Target: CENP-V/GFA domain-containing protein from a Rhodospirillaceae bacterium.

Target sequence: MTDSRTGRCQCKAVDYEFTGLPRTVHACHCSECQKRSGSAFGLTMVVGKDSFVLNGKLTTYVRVSDSGQRVTAYFCPMCGSPIYGELERFPDIVAIRPGTLDDTSWFKPERHIWTSSAQNWFEFPEGCEGLPKGRW

Starting minibinder sequence: GFEEDLRVLEPVLEEIVTEMMQEEFNYQVILLSLTPEEFFALMEREIVRVMRRKGASEGEIEEQLRALRRIKKSLRGNKNALVEALFELRARKQ

Here is the predicted structure of the unmutated complex.
């Protein structure tokens, strides 16, 4: 049996569901993720698009990455909560903002990336993998 | 065999990996999370995109795609062996 997981924006006008565990979870300290989250870093969980179902109206912000790939952020137009994003290069997945989960008790990032851009006050958890940039 | 096909693909795979390293996301983590079908579909799209950008002929592109399809068949859908080969390629550059 596969567990279902749910989330929603702050005003609850948008909600979503996906099945199973995220394929991967991470914290990204790059400057774009800091701005996008309005925080010291951004948290992301990756799920297969085919298991992701969303209800409600969203608005978007589209940017073009350094390699020319479209990155689309979806957020609630009423309360501004960021919900998920799509990456043109990876059409089979969605990147969900785990702060929108209804139950966060199971969520823990597997690794931190772009740690070379991390804010100076942040201390990385012991035993958690940290990468200066992407993994390569 | 696998090693010969990988050798044929190496220049374009190196270009793809180098471009992915310019992005803000951890592409290695995402690549490892893809299903075999998703991964090989991605690799085909990336080969075509990169080679066309560089002016390669359709025949040259098809040769690369045939090599990739032979790798896919010989791995019986196990894409992690190819991902590990990409890691080793990048490691030799460091």
């Amino acid at each position: 049996m596969t567990d279902s997981r749910t989330g929603r924006c702050q005003c609850k006008a948008v909600d979503y569901e996906f099945t199973g565990l995220p394929r991967t979870v991470h914290a990204c300290h790059c400057s774009e993720c800091q701005k996008r989250s309005g925080s010291a870093f951004g948290l992301t969980m990756v799920v297969g698009k085919d298991s992701f179902v969303l209800n409600g109206k969203l608005t978007t912000y589209v940017r073009v990455s350094d390699s020319g790939q479209r990155v689309t952020a979806y957020f609630c137009p009423m309360c501004g909560s960021p919900i998920y994003g799509e990456l043109e290069r990876f059409p089979d997945i969605v990147a969900i903002r785990p702060g929108t989960l209804d139950d966060t008790s199971w969520f823990k990032p597997e690794r931190h990336i772009w740690t070379s851009s991390a804010q100076n006050w942040f201390e990385f958890p012991e035993g958690c993998e940290g990468l200066p940039k992407g993994r390569w | 065999g696998f090693e010969e096909d990988l050798r044929v693909l190496e220049p374009v795979l190196e270009e793809i990996v180098t471009e992915m390293m310019q992005e803000e996301f951890n592409y290695q983590v995402i690549l490892l999370s893809l299903t075999p079908e998703e991964f090989f579909a991605l690799m085909e799209r990336e080969i075509v995109r990169v080679m066309r950008r560089k002016g390669a002929s359709e025949g040259e592109i098809e040769e690369q795609l045939r090599a990739l399809r032979r790798i896919k068949k010989s791995l019986r859908g196990n894409k992690n062996a190819l991902v590990e080969a990409l890691f080793e390629l990048r490691a030799r550059k460091q």

All structures and effects on binding described here came from structure prediction, and none was measured in a laboratory.

## Variant 1

Carrying Tyr27 to Thr, Ile30 to Leu and Leu31 to Ala in helix 2, the binder formed a predicted interaction that roughly matched that of the starting design. Thr27 kept the tyrosine's contact with target Phe90 but lost target Arg89. Leu30 reached beyond Phe90 to target Val46, Leu87 and Ile93, and Ala31 settled against Phe90, which Leu31 had only grazed. Losses elsewhere, including the backbone hydrogen bond from binder Glu24 to target Trp114, may have offset the added hydrophobic contact. The starting design remained the template for further mutations.

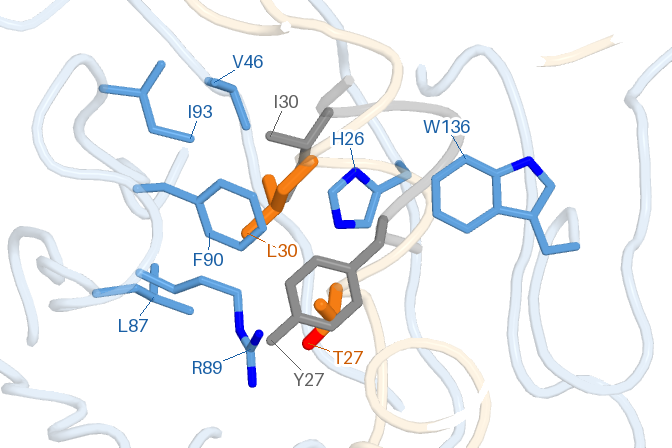
Ile30 to Leu and Tyr27 to Thr near target Val46, Leu87, Phe90 and Ile93, with old side chains gray, new ones orange and target residues blue. Throughout, dashed lines are the polar contacts of just the one model drawn; the text counts only contacts that most of the models share.

## Variant 2

According to the prediction, Glu23 to Gln, Leu42 to Ile and Arg45 to Trp made the binder far worse at holding the target. In the template, loop residue Glu23 hydrogen-bonded to target Ser65 and Ser67 and formed a salt bridge with target Arg89. In helix 3, Leu42 and Arg45 lay along target Arg89 to Pro91. The variant could not be placed reliably, so its contacts offered no explanation.

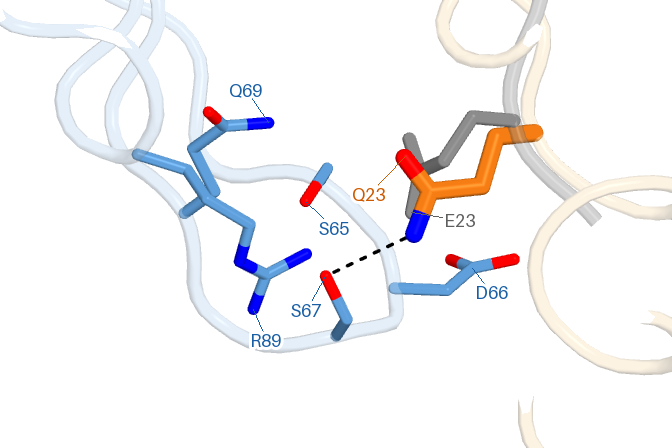
Glu23 to Gln near target Ser65, Ser67 and Arg89.

## Variant 3

With Gln28 to Ser, Glu38 to Met and Glu46 to Arg, the binder was expected to bind far less avidly. No dependable complex emerged. In the template, Gln28 rested against target Arg135 and Trp136, while Glu38 and Glu46 in helix 3 paired with target Arg23 and Arg89, respectively. Removing one negative charge and reversing the other plausibly spoiled that complementarity.

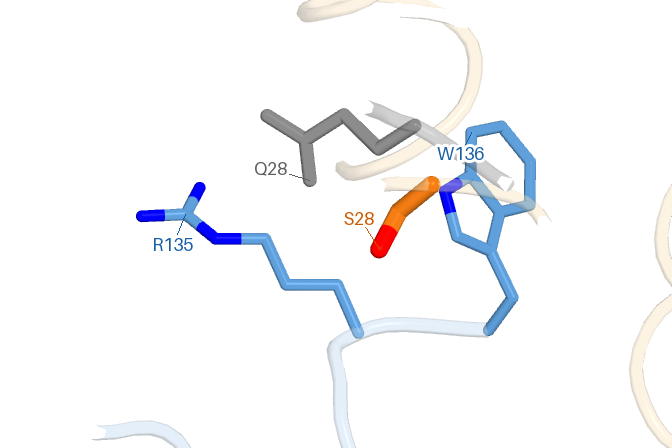
Gln28 to Ser beside target Arg135 and Trp136.

## Variant 4

The predicted affinity conferred by Glu23 to Met and Arg90 to Lys trailed that of the template. Met23 only brushed target Ser67 and Gln69, giving up the glutamate's hydrogen bonds and salt bridge. Lys90 in helix 5 met target Trp136, whereas the arginine had no stable contact, but this apparently did not compensate.

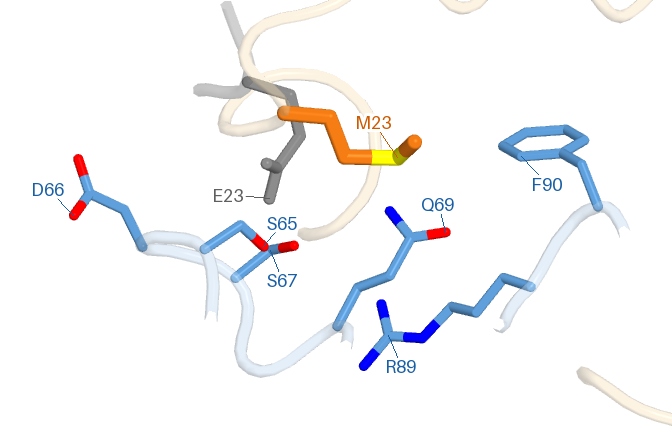
Glu23 to Met near target Ser65, Ser67, Gln69 and Arg89.

## Variant 5

The Tyr27 to Phe and Phe87 to Tyr changes seemed to do little to predicted binding. Phe27 lost the tyrosine's contacts with target Arg89 and Phe90, while Tyr87 in helix 5 stayed against target Trp136. As in variant 1, Tyr27 looked dispensable. The template was unchanged.

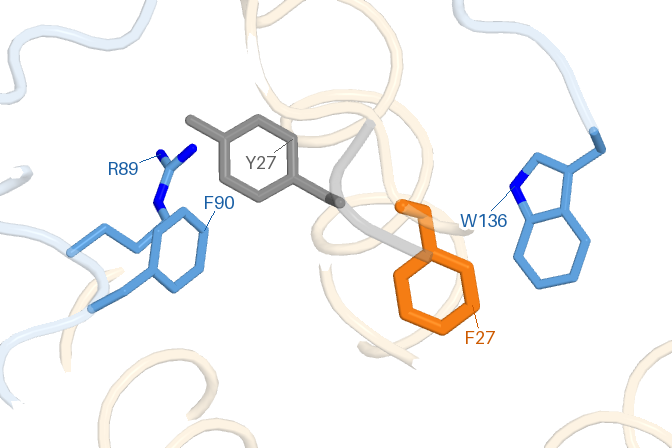
Tyr27 to Phe with target Arg89, Phe90 and Trp136.

## Variant 6

Carrying Glu24 to Ala, Leu31 to Gly and Phe87 to Tyr, the binder formed a weaker modelled interaction than the template did. Ala24 relieved the loop's like-charge approach to target Glu32, but lost the salt bridge to target Arg63 and the backbone hydrogen bond to target Trp114. Gly31, like the leucine, hardly reached target Phe90, and Tyr87 added a hydrogen bond to the backbone of target Trp136. The lost loop contacts or a glycine loosening helix 2 could have outweighed the gains.

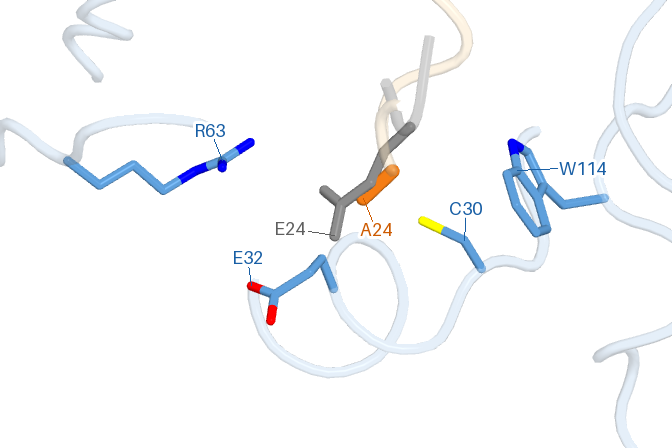
Glu24 to Ala among target Glu32, Arg63 and Trp114.

## Variant 7

According to the prediction, Glu23 to Ile and Leu31 to Gln left the binder much worse at holding the target. Ile23 exchanged the polar bonds to target Ser65, Ser67 and Arg89 for contact with target Phe90 and a backbone hydrogen bond to target Trp114. Gln31 made no lasting contact. The new partners suggested that the loop had shifted without its carboxylate anchor.

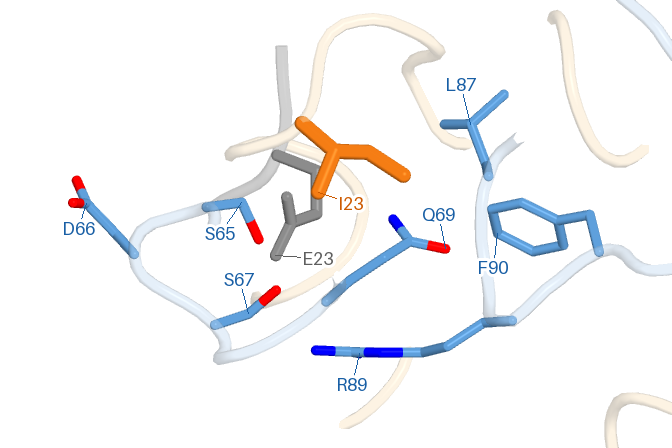
Glu23 to Ile near target Ser65, Ser67, Arg89 and Phe90.

## Variant 8

With Glu23 to Tyr and Gln28 to Val, the binder was predicted to bind less avidly. Tyr23 leaned on target Asp66 and reproduced none of the glutamate's polar bonds. Val28 kept target Arg135 but lost Trp136, and binder Glu24 lost its backbone hydrogen bond to target Trp114. A bulky ring appeared a poor substitute for a carboxylate beside the target's serines.

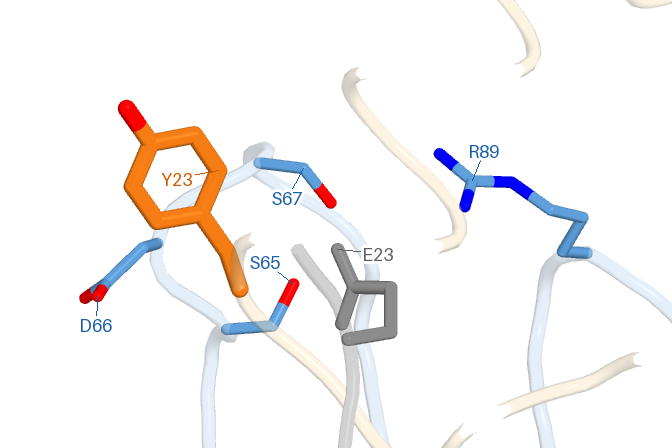
Glu23 to Tyr beside target Ser65, Asp66 and Ser67.

## Variant 9

The computed affinity conferred by Glu24 to Asp, Asn26 to Asp and Leu86 to Phe about equalled that of the template. The shorter Asp24 only skimmed target Arg63 and Trp114, to which the glutamate had bonded. Loop residue Asp26 kept target Ile113, left target Arg135 and gained a hydrogen bond to target His26, perhaps balancing the loss. Neither residue at binder position 86 engaged the target steadily. The mutations were not kept.

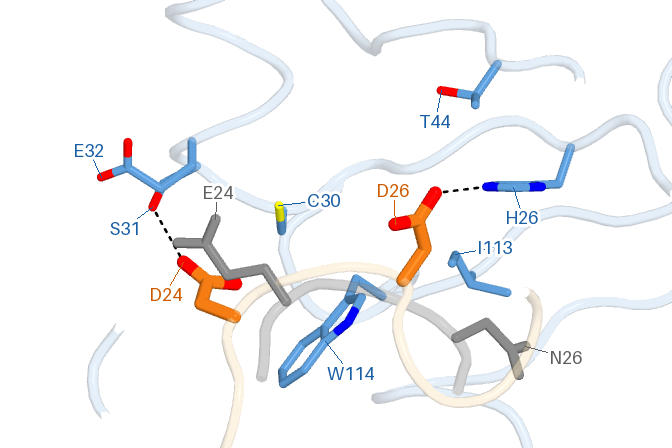
Glu24 to Asp and Asn26 to Asp near target His26, Glu32, Ile113 and Trp114.

## Variant 10

The Glu19 to Asp, Glu23 to Asn and Glu38 to Arg changes seemed to hurt predicted binding badly. The variant's position was too uncertain to read contacts from. In the template, Glu19 in helix 1 touched target Ser67, as did Glu23, and Glu38 paired with target Arg23. Losing the charge at 23 and setting an arginine opposite another were both plausible causes.

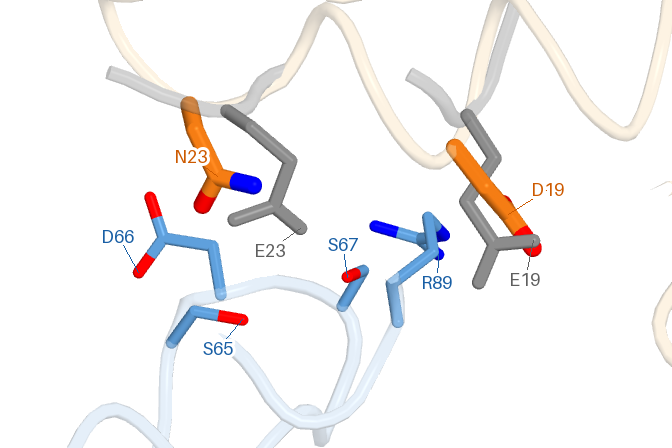
Glu23 to Asn and Glu19 to Asp, overlaid on the template's pose, near target Ser65, Ser67 and Arg89.

## Variant 11

Carrying Glu23 to Asp and Glu38 to Asp, the binder formed a weaker predicted interaction than the template did. Asp23 still hydrogen-bonded to target Ser65 and Ser67 but lost the salt bridge to target Arg89. Asp38 lost its bridge to target Arg23 while remaining near the like-charged target Asp92. Both charges were preserved, so side-chain reach probably mattered at one or both positions.

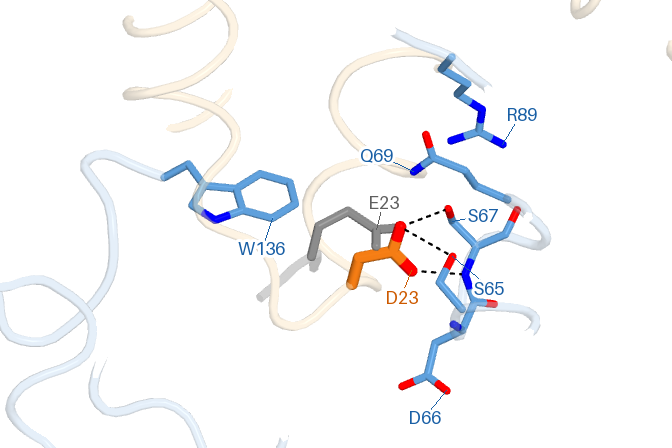
Glu23 to Asp with target Ser65, Asp66, Ser67 and Arg89.

## Variant 12

According to the prediction, Leu34 to Val, Glu46 to Leu and Phe87 to Tyr made the binder far worse at holding the target. Loop residue Val34 still touched target Phe90, Leu46 lay against target Arg89 without the salt bridge, and the ring at 87 moved from target Trp136 to Arg135. Tyr87 had been tolerated in variant 5, so the lost charge pair or the smaller residue at 34 seemed likelier causes.

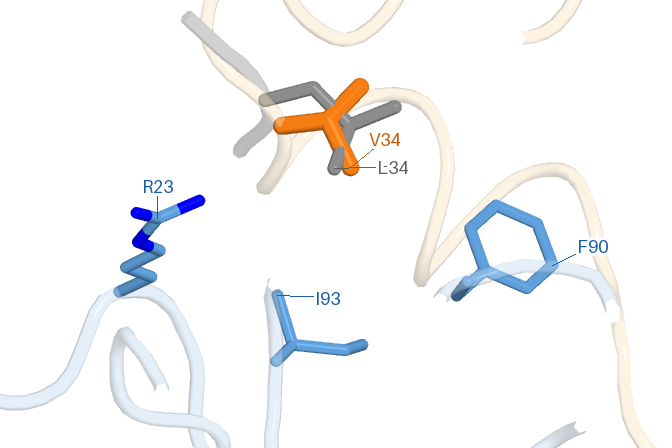
Leu34 to Val near target Arg23, Phe90 and Ile93.

## Variant 13

With Gln28 to Met, Leu31 to Ile and Leu34 to Glu, the binder was expected to bind much less avidly. The model found no trustworthy arrangement. In the template, Gln28 met target Arg135 and Trp136, and Leu34 covered target Phe90, with Leu31 at its edge. A charge beside that hydrophobic ring may have been costly, although it was not tested alone.

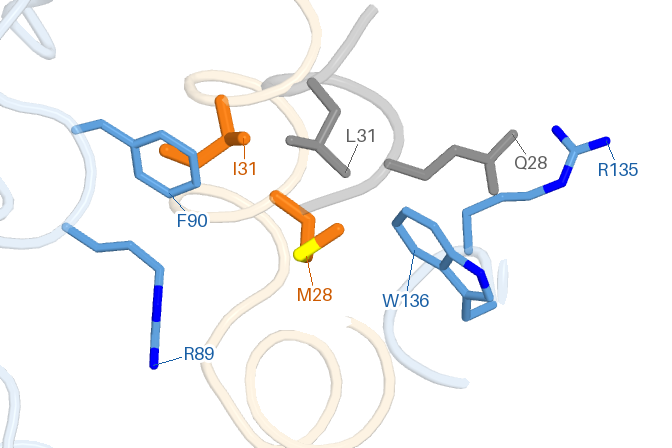
Gln28 to Met and Leu31 to Ile, overlaid on the template's pose, near target Phe90, Arg135 and Trp136.

## Variant 14

The predicted affinity conferred by Tyr27 to Asn, Leu42 to His and Arg90 to Glu exceeded that of the template. His42 kept the leucine's contacts with target Arg89 and Phe90 and added a hydrogen bond to the Arg89 backbone. Asn27 retained only target Phe90, and binder Glu90 newly reached target Trp136. These gains may have outweighed the loss of the salt bridges from binder Glu23 and Glu24 to target Arg89 and Arg63, though no single mutation could be credited. This variant became the template.

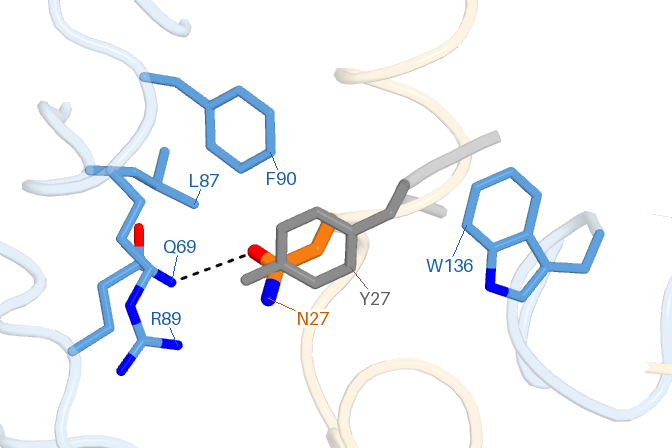
Tyr27 to Asn near target Arg89, Phe90 and Trp136.

## Variant 15

The Glu19 to Val, Glu23 to Trp and Arg45 to Tyr changes seemed to hurt modelled binding severely. No reliable placement was obtained. In the new template, Glu19 touched target Ser67, Glu23 hydrogen-bonded to target Ser65 and Ser67, and Arg45 lay against target Pro91. As in variant 2, the loss of Glu23 could not be separated from the arrival of an aromatic residue at 45.

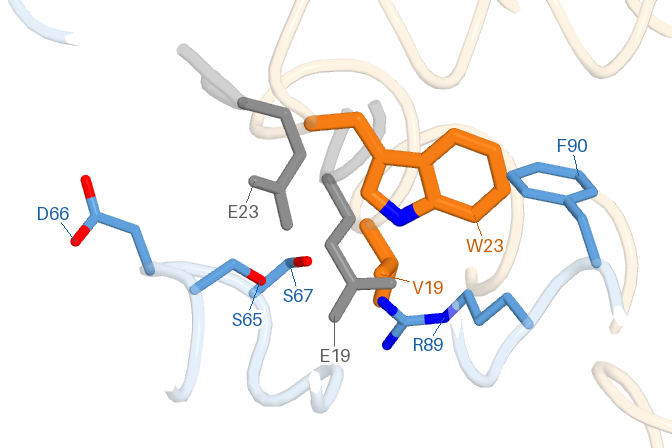
Glu23 to Trp and Glu19 to Val near target Ser65, Ser67 and Arg89.

## Variant 16

Carrying Glu23 to Ala and Glu90 to Lys, the binder formed a weaker computed interaction than the template did. Ala23 lost the hydrogen bonds to target Ser65 and Ser67 and only grazed target Trp114. Lys90 stayed against target Trp136 and gained a hydrogen bond to its backbone. The contacts pointed to position 23, although the charge reversal at 90 could also have contributed.

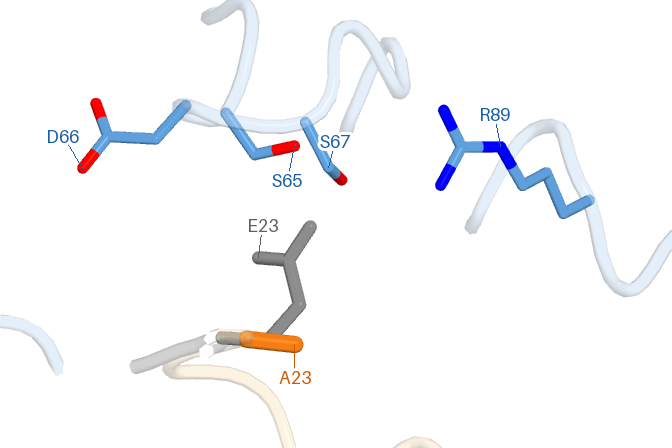
Glu23 to Ala with target Ser65, Ser67 and Arg89.

## Variant 17

According to the prediction, Glu23 to Leu, Gln28 to Glu and Val29 to Tyr made the binder worse at holding the target. Leu23 gave up the target's serines for a faint contact with target Trp114. Glu28 remained against target Arg135 and Trp136 but lost the hydrogen bonds that Gln28 made to their backbone in this template. The larger Tyr29 met target Arg111 and Leu131 in place of His26 and Ile113. Lost hydrogen bonding was again a plausible explanation.

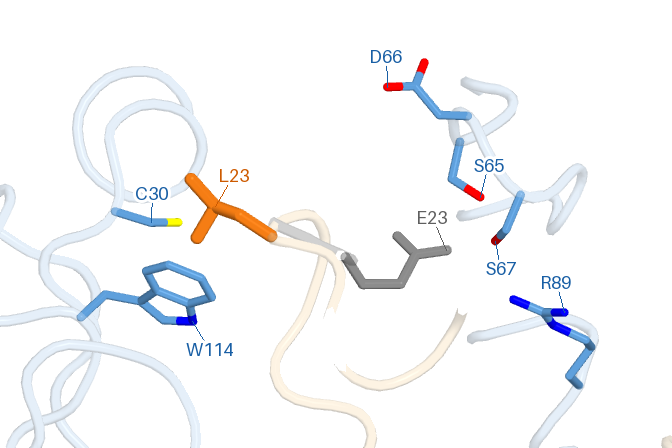
Glu23 to Leu near target Ser65, Ser67 and Trp114.

## Variant 18

With Phe25 to Tyr, Leu32 to Tyr and Glu46 to Tyr, the binder was predicted to bind less avidly. Loop residue Tyr25 kept target Val71 and Leu87 and added a hydrogen bond to target Arg63. Binder position 32 had no consistent partner before or after. Tyr46 scarcely reached target Arg89, and the missing salt bridge was a likely cost, consistent with variants 3 and 12.

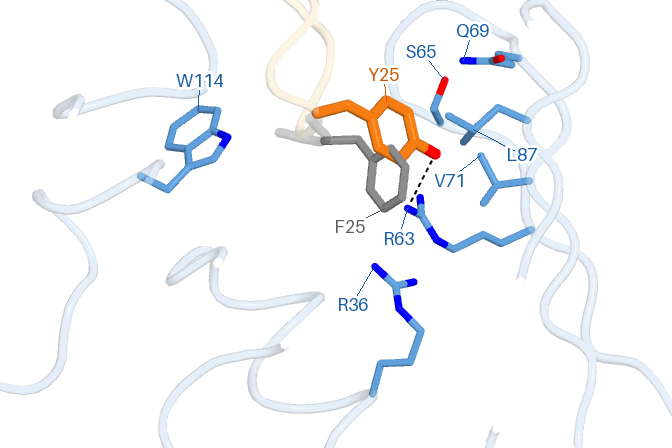
Phe25 to Tyr among target Arg63, Val71 and Leu87.

## Variant 19

The modelled affinity conferred by Phe25 to Gly and Gln28 to Gly surpassed that of the template. Gly25 traded the ring's contacts with target Val71 and Leu87 for a backbone hydrogen bond to target Trp114. Gly28 lost the hydrogen bonds to target Arg135 and Trp136 and only brushed them. Meanwhile, binder Glu23 regained its salt bridge with target Arg89, and Glu24 gained a hydrogen bond to the backbone of target Ser31. Glycine's small size and flexibility may have let the loop seat better, but neither mutation was isolated. Both were kept.

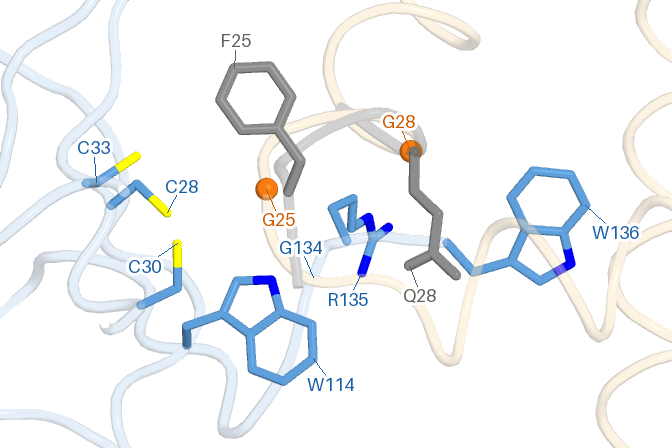
Phe25 to Gly and Gln28 to Gly near target Trp114, Arg135 and Trp136.

## Final design

Variant 19 was the best design overall, with a confidently modelled interface and better predicted binding than the start. It carried Phe25 to Gly, Tyr27 to Asn, Gln28 to Gly, Leu42 to His and Arg90 to Glu.

Final sequence: GFEEDLRVLEPVLEEIVTEMMQEEGNNGVILLSLTPEEFFAHMEREIVRVMRRKGASEGEIEEQLRALRRIKKSLRGNKNALVEALFELEARKQ

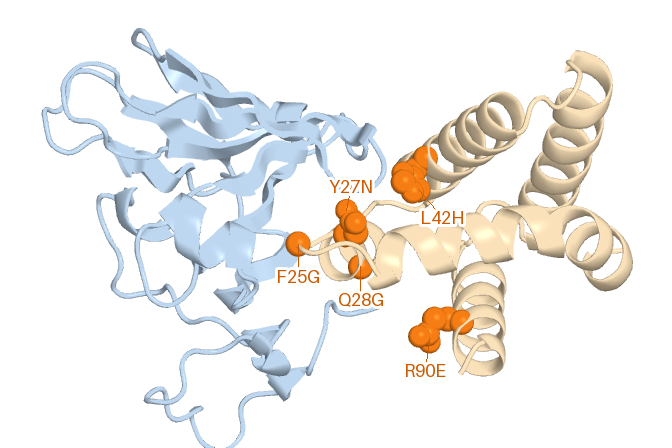
The final complex, with the target pale blue, the binder pale orange and side chains that differ from the start as orange spheres.

## What the predictions favored

Mutations always came in groups, so each preference was an inference. The most consistent was for glutamate at binder position 23, hydrogen-bonding to target Ser65 and Ser67: every variant that replaced it fared worse, even with aspartate. The predictions also favored glutamates at 38 and 46, opposite target Arg23 and Arg89.

Around target Phe90, the best model placed hydrophobic Ile30, Leu31 and Leu34, along with His42, which also bonded to the target backbone. Binder position 27 tolerated varied side chains. Target Trp136 was surrounded by largely nonpolar binder residues, including Val17, Met21, Leu32, Leu86 and Phe87, together with Glu90. Glycines at 25 and 28 were favored as a pair, with the binder loop from 24 to 26 hydrogen-bonding to target Ser31, Trp114 and His26.

The predictions argued against shortening or neutralizing Glu23 and Glu38, removing the negative charge at 46, or facing the target's arginines with new positive charges. More tentatively, they disfavored shrinking or charging Leu34 and replacing Arg45 with an aromatic residue.